# Substitutions in a nanobody designed against an aphid deaminase

The target was 2-iminobutanoate/2-iminopropanoate deaminase isoform X2 from Aphididae.

Target sequence: MAGQAVKYGDTVYLSGALGLDVNTGKLVEGGAGPETTKALENIQRILEASQSSFRSVVKTTVLLADIKDGPTVNEIYKQFFVQPYPARAMFQVANLPLGAKIEIEVVAAVNK

Starting nanobody, numbered sequentially along the chain: QVQLQESGGGLVQAGGSLRLSCAASGSLSSIRFVGWYRQAPGKQRELVAHSIIGKPPGYADSVKGRFTISRDNAKNTVYLQMNSLKPEDTAVYYCNAIKRLSEDRFGSYWGQGTQVTVSS

The two are predicted to dock like this:
Amino acid sequence: MAGQAVKYGDTVYLSGALGLDVNTGKLVEGGAGPETTKALENIQRILEASQSSFRSVVKTTVLLADIKDGPTVNEIYKQFFVQPYPARAMFQVANLPLGAKIEIEVVAAVNK
Amino acid sequence: QVQLQESGGGLVQAGGSLRLSCAASGSLSSIRFVGWYRQAPGKQRELVAHSIIGKPPGYADSVKGRFTISRDNAKNTVYLQMNSLKPEDTAVYYCNAIKRLSEDRFGSYWGQGTQVTVSS
Repeated sequence: MAGQAVKYGDTVYLSGALGLDVNTGKLVEGGAGPETTKALENIQRILEASQSSFRSVVKTTVLLADIKDGPTVNEIYKQFFVQPYPARAMFQVANLPLGAKIEIEVVAAVNK
Repeated sequence: QVQLQESGGGLVQAGGSLRLSCAASGSLSSIRFVGWYRQAPGKQRELVAHSIIGKPPGYADSVKGRFTISRDNAKNTVYLQMNSLKPEDTAVYYCNAIKRLSEDRFGSYWGQGTQVTVSS
């Protein structure tokens, strides 16, 4: 694990997650759809390791390489969250690491 | 763990129809999201249709009106009916499922794909 979660008080801050296959260290094939799914799976693992969960996420920031991928990303994203839904920003950036099509960063509460 | 297997691909002439199947190893009624993606050589994998339990199906603009996604819970199978096919629809078609495993956990599963080739 890259150790990309920092706790302060009852809040955990995750660094941005990419659609990386944990076994190969490479982006999954297929672009924004598969990358979104994998990024959210990676977030799930980091949240669990941080005594948190998707239910405890309060804020997400979704970074897109291409805003046209927004609808696809949104449909997948919606499958991983339950009420209460986190606040969200979604926008296009100039470039993402490794040529990724999406990066998602998360702020969550520690589970009580 | 859900295993997905696509079938029904093949060669079809432009204007023709084809029905793809995605067979799930578990109960389909417990799988909240199923999506059909396609990937042409050198292109990104595109979500073309999706089904969410309790919601209307969704389609990409490029296939709206021509493709229909449906579920058969008795057969644990999701279908993609593809009508008025065009050469641009040529791709490997993949089935993806997102399932709620518990209150706070989700799993995602992919099939291995089925080739659809539309000749002019």

All structures and outcomes were predicted by computation, and none was measured by experiment.

## Trial 1: S108Y

The main point about S108Y was that it greatly weakened the predicted interaction relative to the incumbent, the best design so far and here the starting nanobody. The binder's S108, in CDR3, had rested against E41 on a target helix. The variant had no reliable binding pose, possibly because tyrosine was too bulky to fit beside that helix.

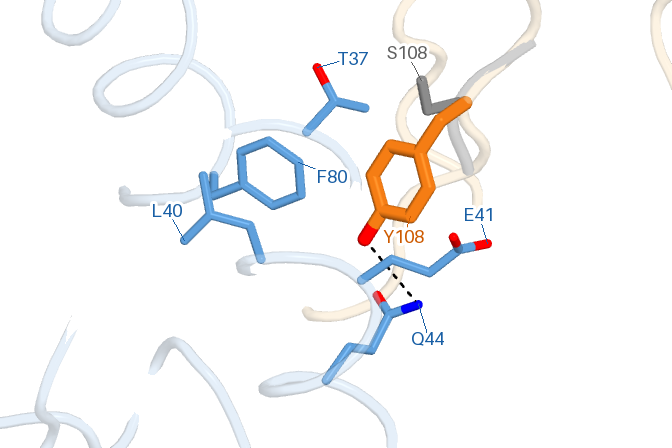
S108Y near target T37, E41, Q44 and F80, with the old side chain in gray, the new one in orange and target residues in blue. These views use one predicted model apiece and draw its polar contacts as dashes; a bond that most other predictions lack is treated as absent in the text.

## Trial 2: F33L and I52F

When F33L and I52F were put into the binder, predicted affinity fell sharply. F33 in CDR1 had lain against target Q79, while I52 in CDR2 had only grazed target E75 and Q79. The variant could not be placed with confidence, and either the ring removed at 33 or the ring added at 52 could have been responsible.

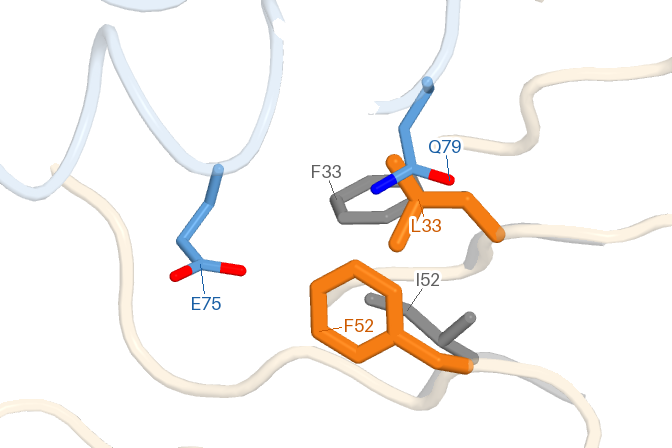
F33L and I52F near target E75 and Q79, with the variant laid onto the earlier design's pose.

## Trial 3: F33G and I98V

With F33G and I98V, the binder was predicted to grip the target far worse. F33 and the CDR3 residue I98 had both leaned on target Q79, and I98 also met target F80. No dependable pose emerged. Both substitutions removed nonpolar surface, which may have left this helix poorly covered.

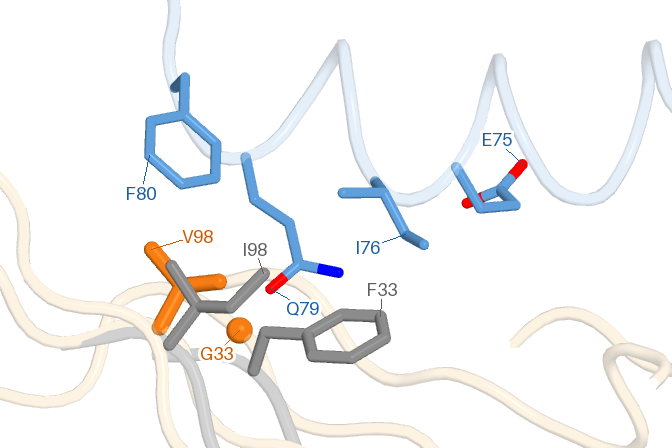
F33G and I98V near target E75, I76, Q79 and F80.

## Trial 4: F33I

Compared with the incumbent, the binder carrying F33I showed a large loss of predicted affinity, and its placement became uncertain. Isoleucine preserved hydrophobicity but replaced a flat ring with a branched chain. Because this substitution stood alone, it suggested that the contact with target Q79 depended on shape as well as nonpolar character.

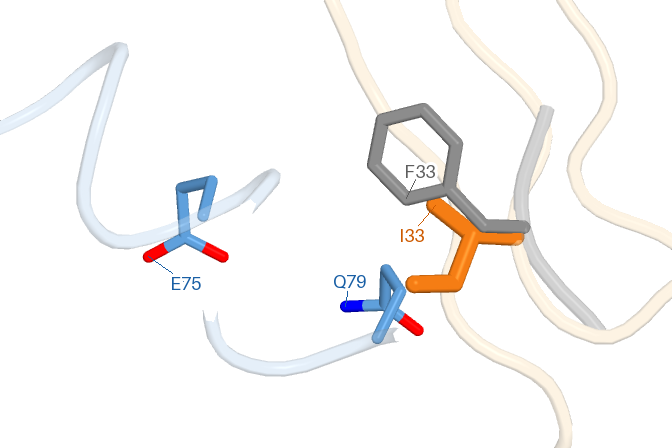
F33I near target E75 and Q79, with the variant laid onto the earlier design's pose.

## Trial 5: S108R

Swapping in S108R left the nanobody a much weaker predicted binder. Arginine might in principle have formed a salt bridge with target E41, the serine's neighbor, but the model yielded no trustworthy complex. As with tyrosine, the likely difficulty was size, which a complementary charge did not offset.

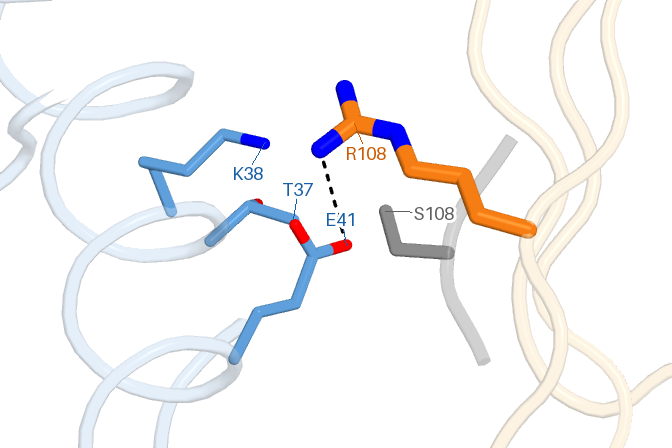
S108R near target T37, K38 and E41.

## Trial 6: R100Y and D104R

In short, R100Y with D104R gave much worse predicted binding. Within CDR3, R100 had brushed target V82, while D104 had lain against target S53 and R55 and formed a salt bridge with the latter. No reliable pose remained. Placing a positive charge opposite R55 was a plausible cause, although the effect of R100Y could not be separated.

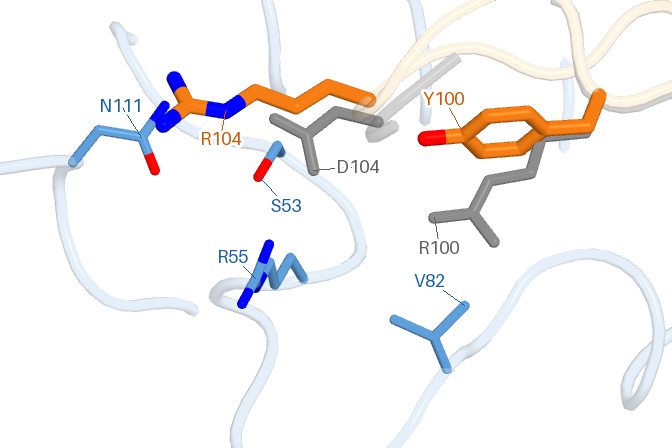
R100Y and D104R near target S53, R55 and V82.

## Trial 7: H50G

The notable feature of H50G was that it severely weakened the modelled interaction. The binder's H50, in CDR2, had both rested on target E75 and hydrogen-bonded to it. Glycine has no side chain to do either, and the pose became uncertain, suggesting that the histidine helped anchor the binder.

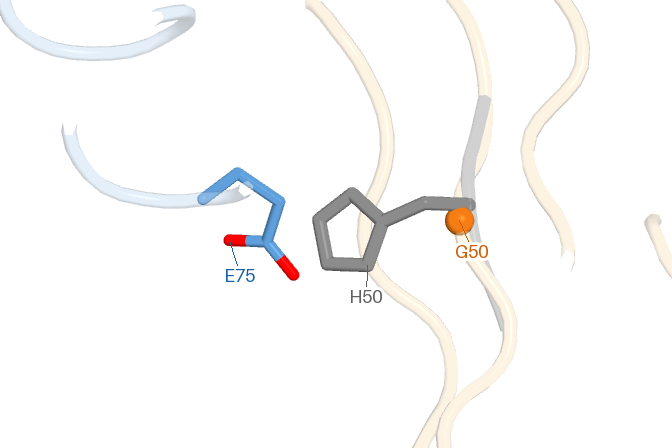
H50G near target E75.

## Trial 8: R105N and F106H

When R105N and F106H were introduced into CDR3, computed affinity dropped steeply. R105 had formed a salt bridge with target E48. F106 had lain against target F54, Q79 and F80, with its backbone hydrogen-bonded to target Q44. The variant found no convincing pose, and either the lost charge or the more polar ring could have contributed.

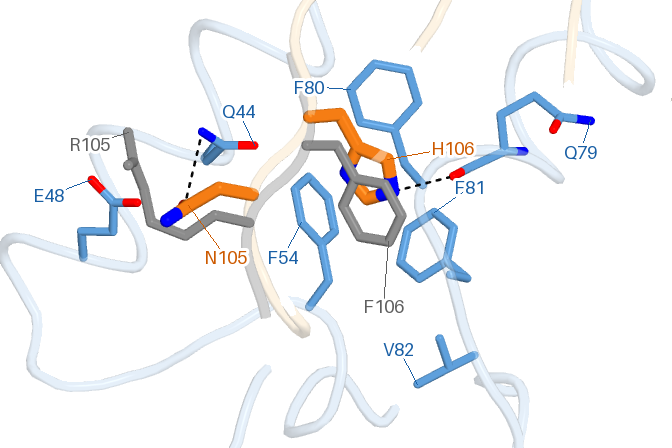
R105N and F106H near target Q44, E48, F54, Q79 and F80.

## Trial 9: S108N

With S108N, the predicted grip on the target was about the same. Where serine had simply rested against target E41, asparagine hydrogen-bonded to it and touched target T37. The binder's D104 also exchanged its packing against target R55 for a hydrogen bond to that residue's backbone. Position 108 apparently tolerated a modest polar side chain, but the incumbent was retained.

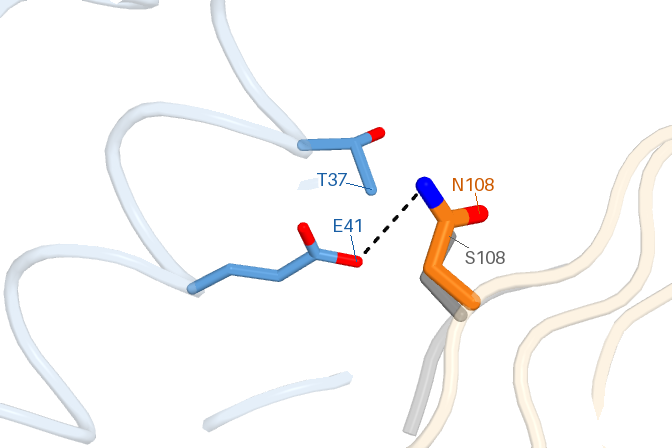
S108N near target T37 and E41.

## Trial 10: E103L and F106V

Relative to the incumbent, the binder carrying E103L and F106V showed a gain in predicted affinity. In CDR3, L103 gave up the glutamate's salt bridge with target R55 but still lay against that residue. V106 kept the backbone hydrogen bond to target Q44 and the contact with F80, while losing those with F54 and Q79.

Elsewhere in the binder, R100 gained a hydrogen bond to the backbone of target F80, while D104 and S108 eased away from target R55 and E41, respectively. The loop may have settled differently around the smaller valine, but neither substitution could be credited alone. Both were carried forward in the new incumbent.

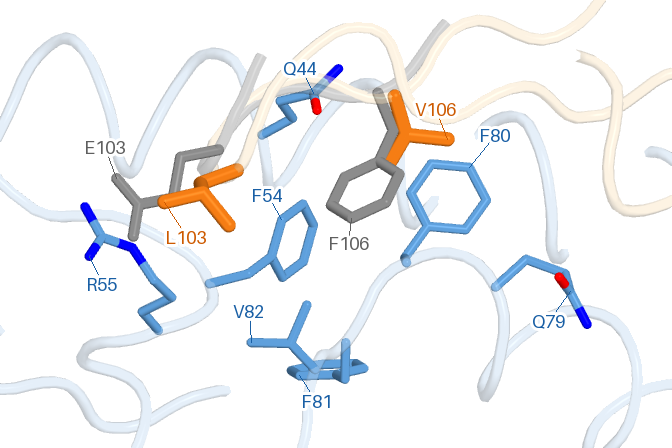
E103L and F106V near target Q44, F54, R55, Q79 and F80.

## Trial 11: I52V

Exchanging isoleucine for valine in I52V made the nanobody a stronger predicted binder. I52 had skimmed target E75 and Q79, and the shorter valine skimmed only Q79. These marginal contacts did not explain the improvement. The variant became the incumbent.

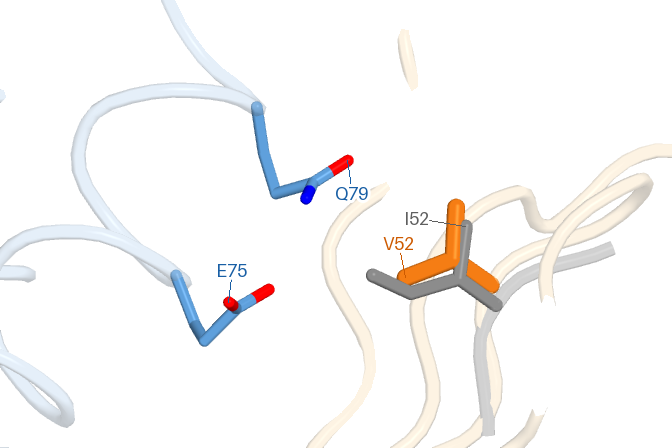
I52V near target E75 and Q79.

## Trial 12: R105L and S108V

In brief, R105L with S108V gave far poorer predicted binding. L105 lay against target Q44, but the salt bridge to target E48 was gone. V108 pressed against target T37, E41 and F80, where serine had only brushed T37 and E41, and the binder's D104 gained a hydrogen bond to target S53. The added contacts may have failed to compensate for the salt bridge, or valine may have suited the charged E41 poorly.

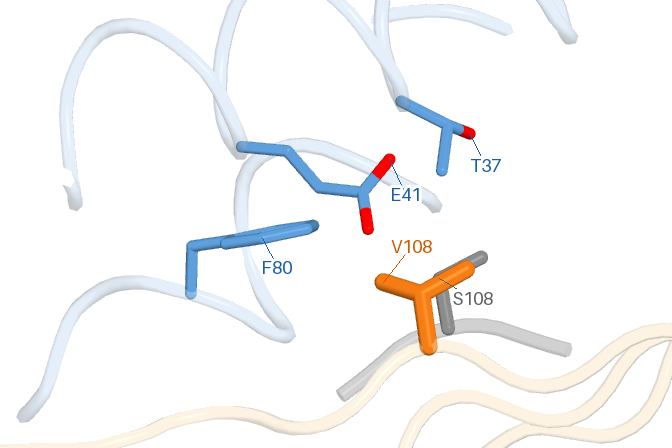
S108V near target T37, E41 and F80.

## Trial 13: R100H and R105N

The chief effect of R100H and R105N was to weaken the predicted interaction greatly. R100 had hydrogen-bonded to the backbone of target F80 and rested on target V82, while R105 had paired with target E48. The variant could not be positioned reliably. Shorter, largely uncharged replacements probably could not reproduce these contacts, although their separate effects were unknown.

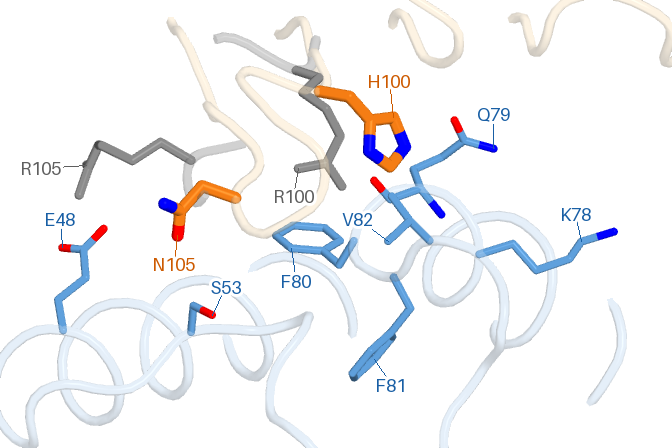
R100H and R105N near target E48, F80 and V82.

## Trial 14: R32N and S108T

When R32N and S108T were placed in the binder, predicted affinity rose. In CDR1, N32 lost the arginine's hydrogen bond to target Q79 and made only glancing contact. T108 fitted against target T37, E41 and F80, as valine had, and also hydrogen-bonded to E41. Threonine offers a methyl group for packing and a hydroxyl for the carboxylate, a plausible source of the gain, though it was not tested alone. Both substitutions entered the incumbent.

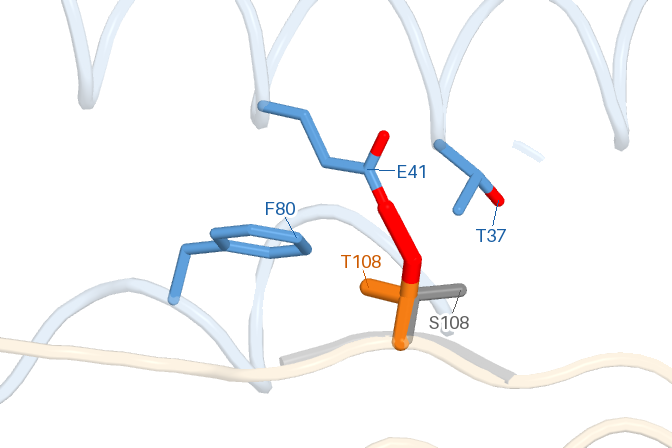
S108T near target T37, E41 and F80.

## Trial 15: N32L and L103W

With N32L and L103W, the binder's modelled grip was much worse. N32 had scarcely reached target Q79, and L103 had lain along target R55. No credible pose was obtained. Tryptophan may have been too large beside R55, or leucine unsuitable at the polar edge of the interface.

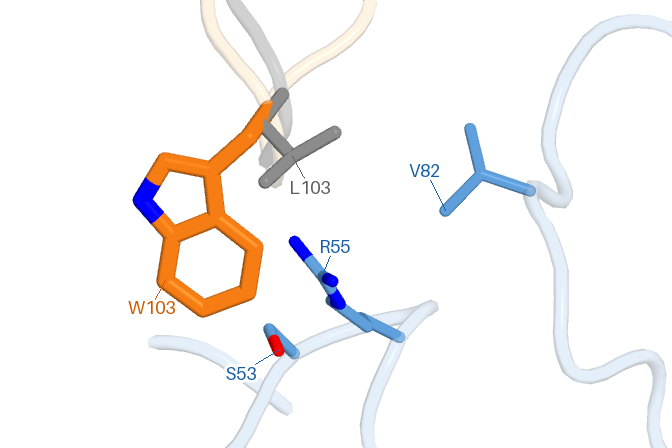
L103W near target S53, R55 and V82.

## Trial 16: F33Y

Against the incumbent, the binder carrying F33Y showed a large loss of computed affinity. Tyrosine kept the contact with target Q79 and added E75 and I76. The binder's V52 and K55 also engaged target E75, the latter through a salt bridge, and its Y37 met target P34.

In the framework, however, the binder's Q44 lost its contact with target G31 and its hydrogen bond to the backbone of target A32. The binder's R45 also lost its backbone hydrogen bond with target G30. The extra hydroxyl appeared to shift the binder, gaining local contacts at the expense of more valuable distant ones.

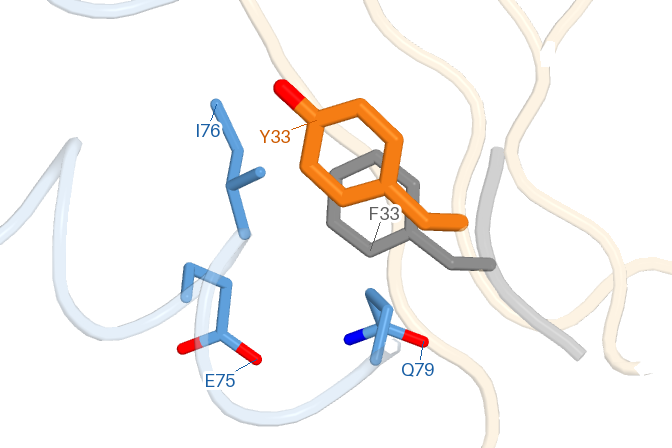
F33Y near target E75, I76 and Q79.

## Trial 17: I98W and T108L

Swapping in I98W and T108L produced a far weaker predicted binder, with no well-defined pose. I98 had nestled against target I76, Q79 and F80, while T108 had met target T37, E41 and F80. Both replacements were larger and may have crowded the space around F80. Leucine also lacked the hydroxyl that had bonded to E41.

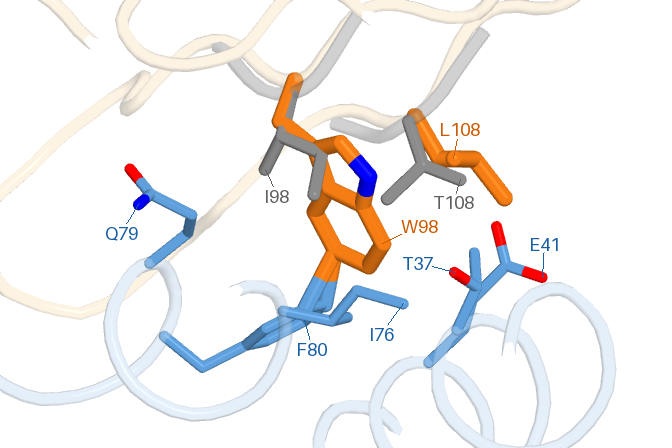
I98W and T108L near target T37, E41, I76, Q79 and F80.

## Trial 18: F33H and V106Q

In summary, F33H with V106Q gave much worse expected binding. F33 had covered target Q79, while V106 had touched target F80 and bonded through its backbone to target Q44. The variant's placement was unreliable. Each substitution put a polar group where a nonpolar one had packed, and either could have been damaging.

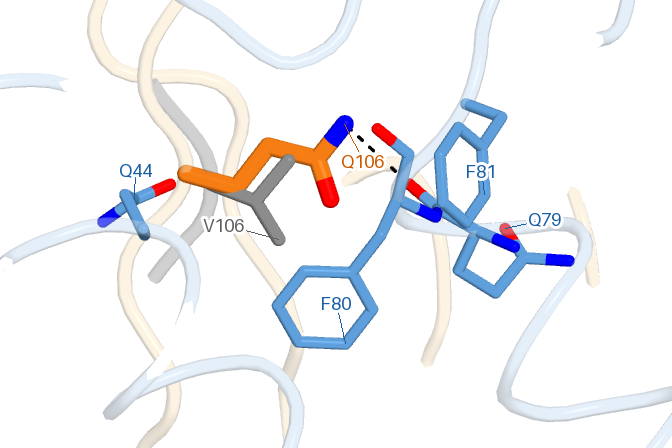
V106Q near target Q44, Q79 and F80.

## Trial 19: V106P and T108S

The essential point about V106P and T108S was that they strongly weakened the predicted interaction, leaving no secure pose. Proline lacks an amide hydrogen and constrains the chain, so it may have disrupted the backbone hydrogen bond from position 106 to target Q44. Serine removed the methyl group of T108, which had lain against target T37, E41 and F80. Earlier incumbents had tolerated that serine, making proline the likelier cause.

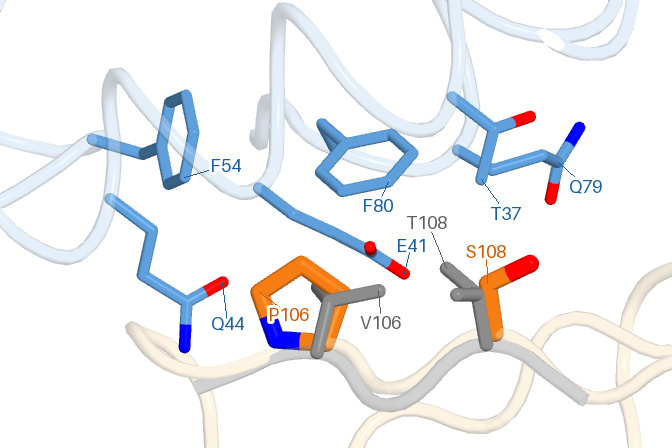
V106P and T108S near target T37, E41, Q44 and F80.

## The final design and what the target favored

The best design came from trial 14 and carried R32N, I52V, E103L, F106V and S108T. It was predicted to bind far better than the starting nanobody, with a confidently modelled interface.

Final sequence: QVQLQESGGGLVQAGGSLRLSCAASGSLSSINFVGWYRQAPGKQRELVAHSVIGKPPGYADSVKGRFTISRDNAKNTVYLQMNSLKPEDTAVYYCNAIKRLSLDRVGTYWGQGTQVTVSS

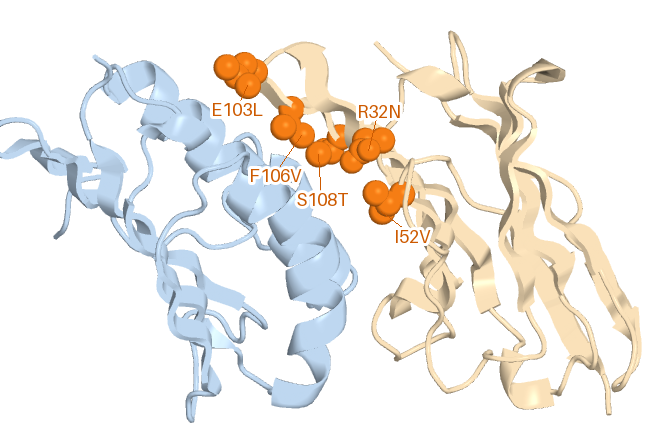
The whole final complex, with the target in pale blue, the binder in pale orange and the side chains that differ from the start as orange spheres.

The predictions favored compact CDR3 side chains around target F80: isoleucine at 98, valine at 106 with its backbone bonded to target Q44, and threonine at 108 with its hydroxyl reaching target E41. Around this patch, they favored keeping D104 opposite target R55, R105 opposite target E48, and R100 bonded to the backbone of target Q79 and F80. Leucine served at 103 without a salt bridge. Most of these preferences were inferred from paired substitutions.

Single substitutions supported phenylalanine at 33 against target Q79, histidine at 50 against target E75, and valine over isoleucine at 52. The framework also carried part of the interface: binder Q39, Q44 and R45 held the target segment from E29 to A32, while L47 and W110 rested on target T72 and P34, respectively.

The predictions argued against replacing F33, removing the H50 side chain or placing bulky residues at 108. Less directly, they disfavored losing the charges at 100, 104 and 105, putting polar residues or proline at 106, and adding local contacts at the cost of the framework's hydrogen bonds.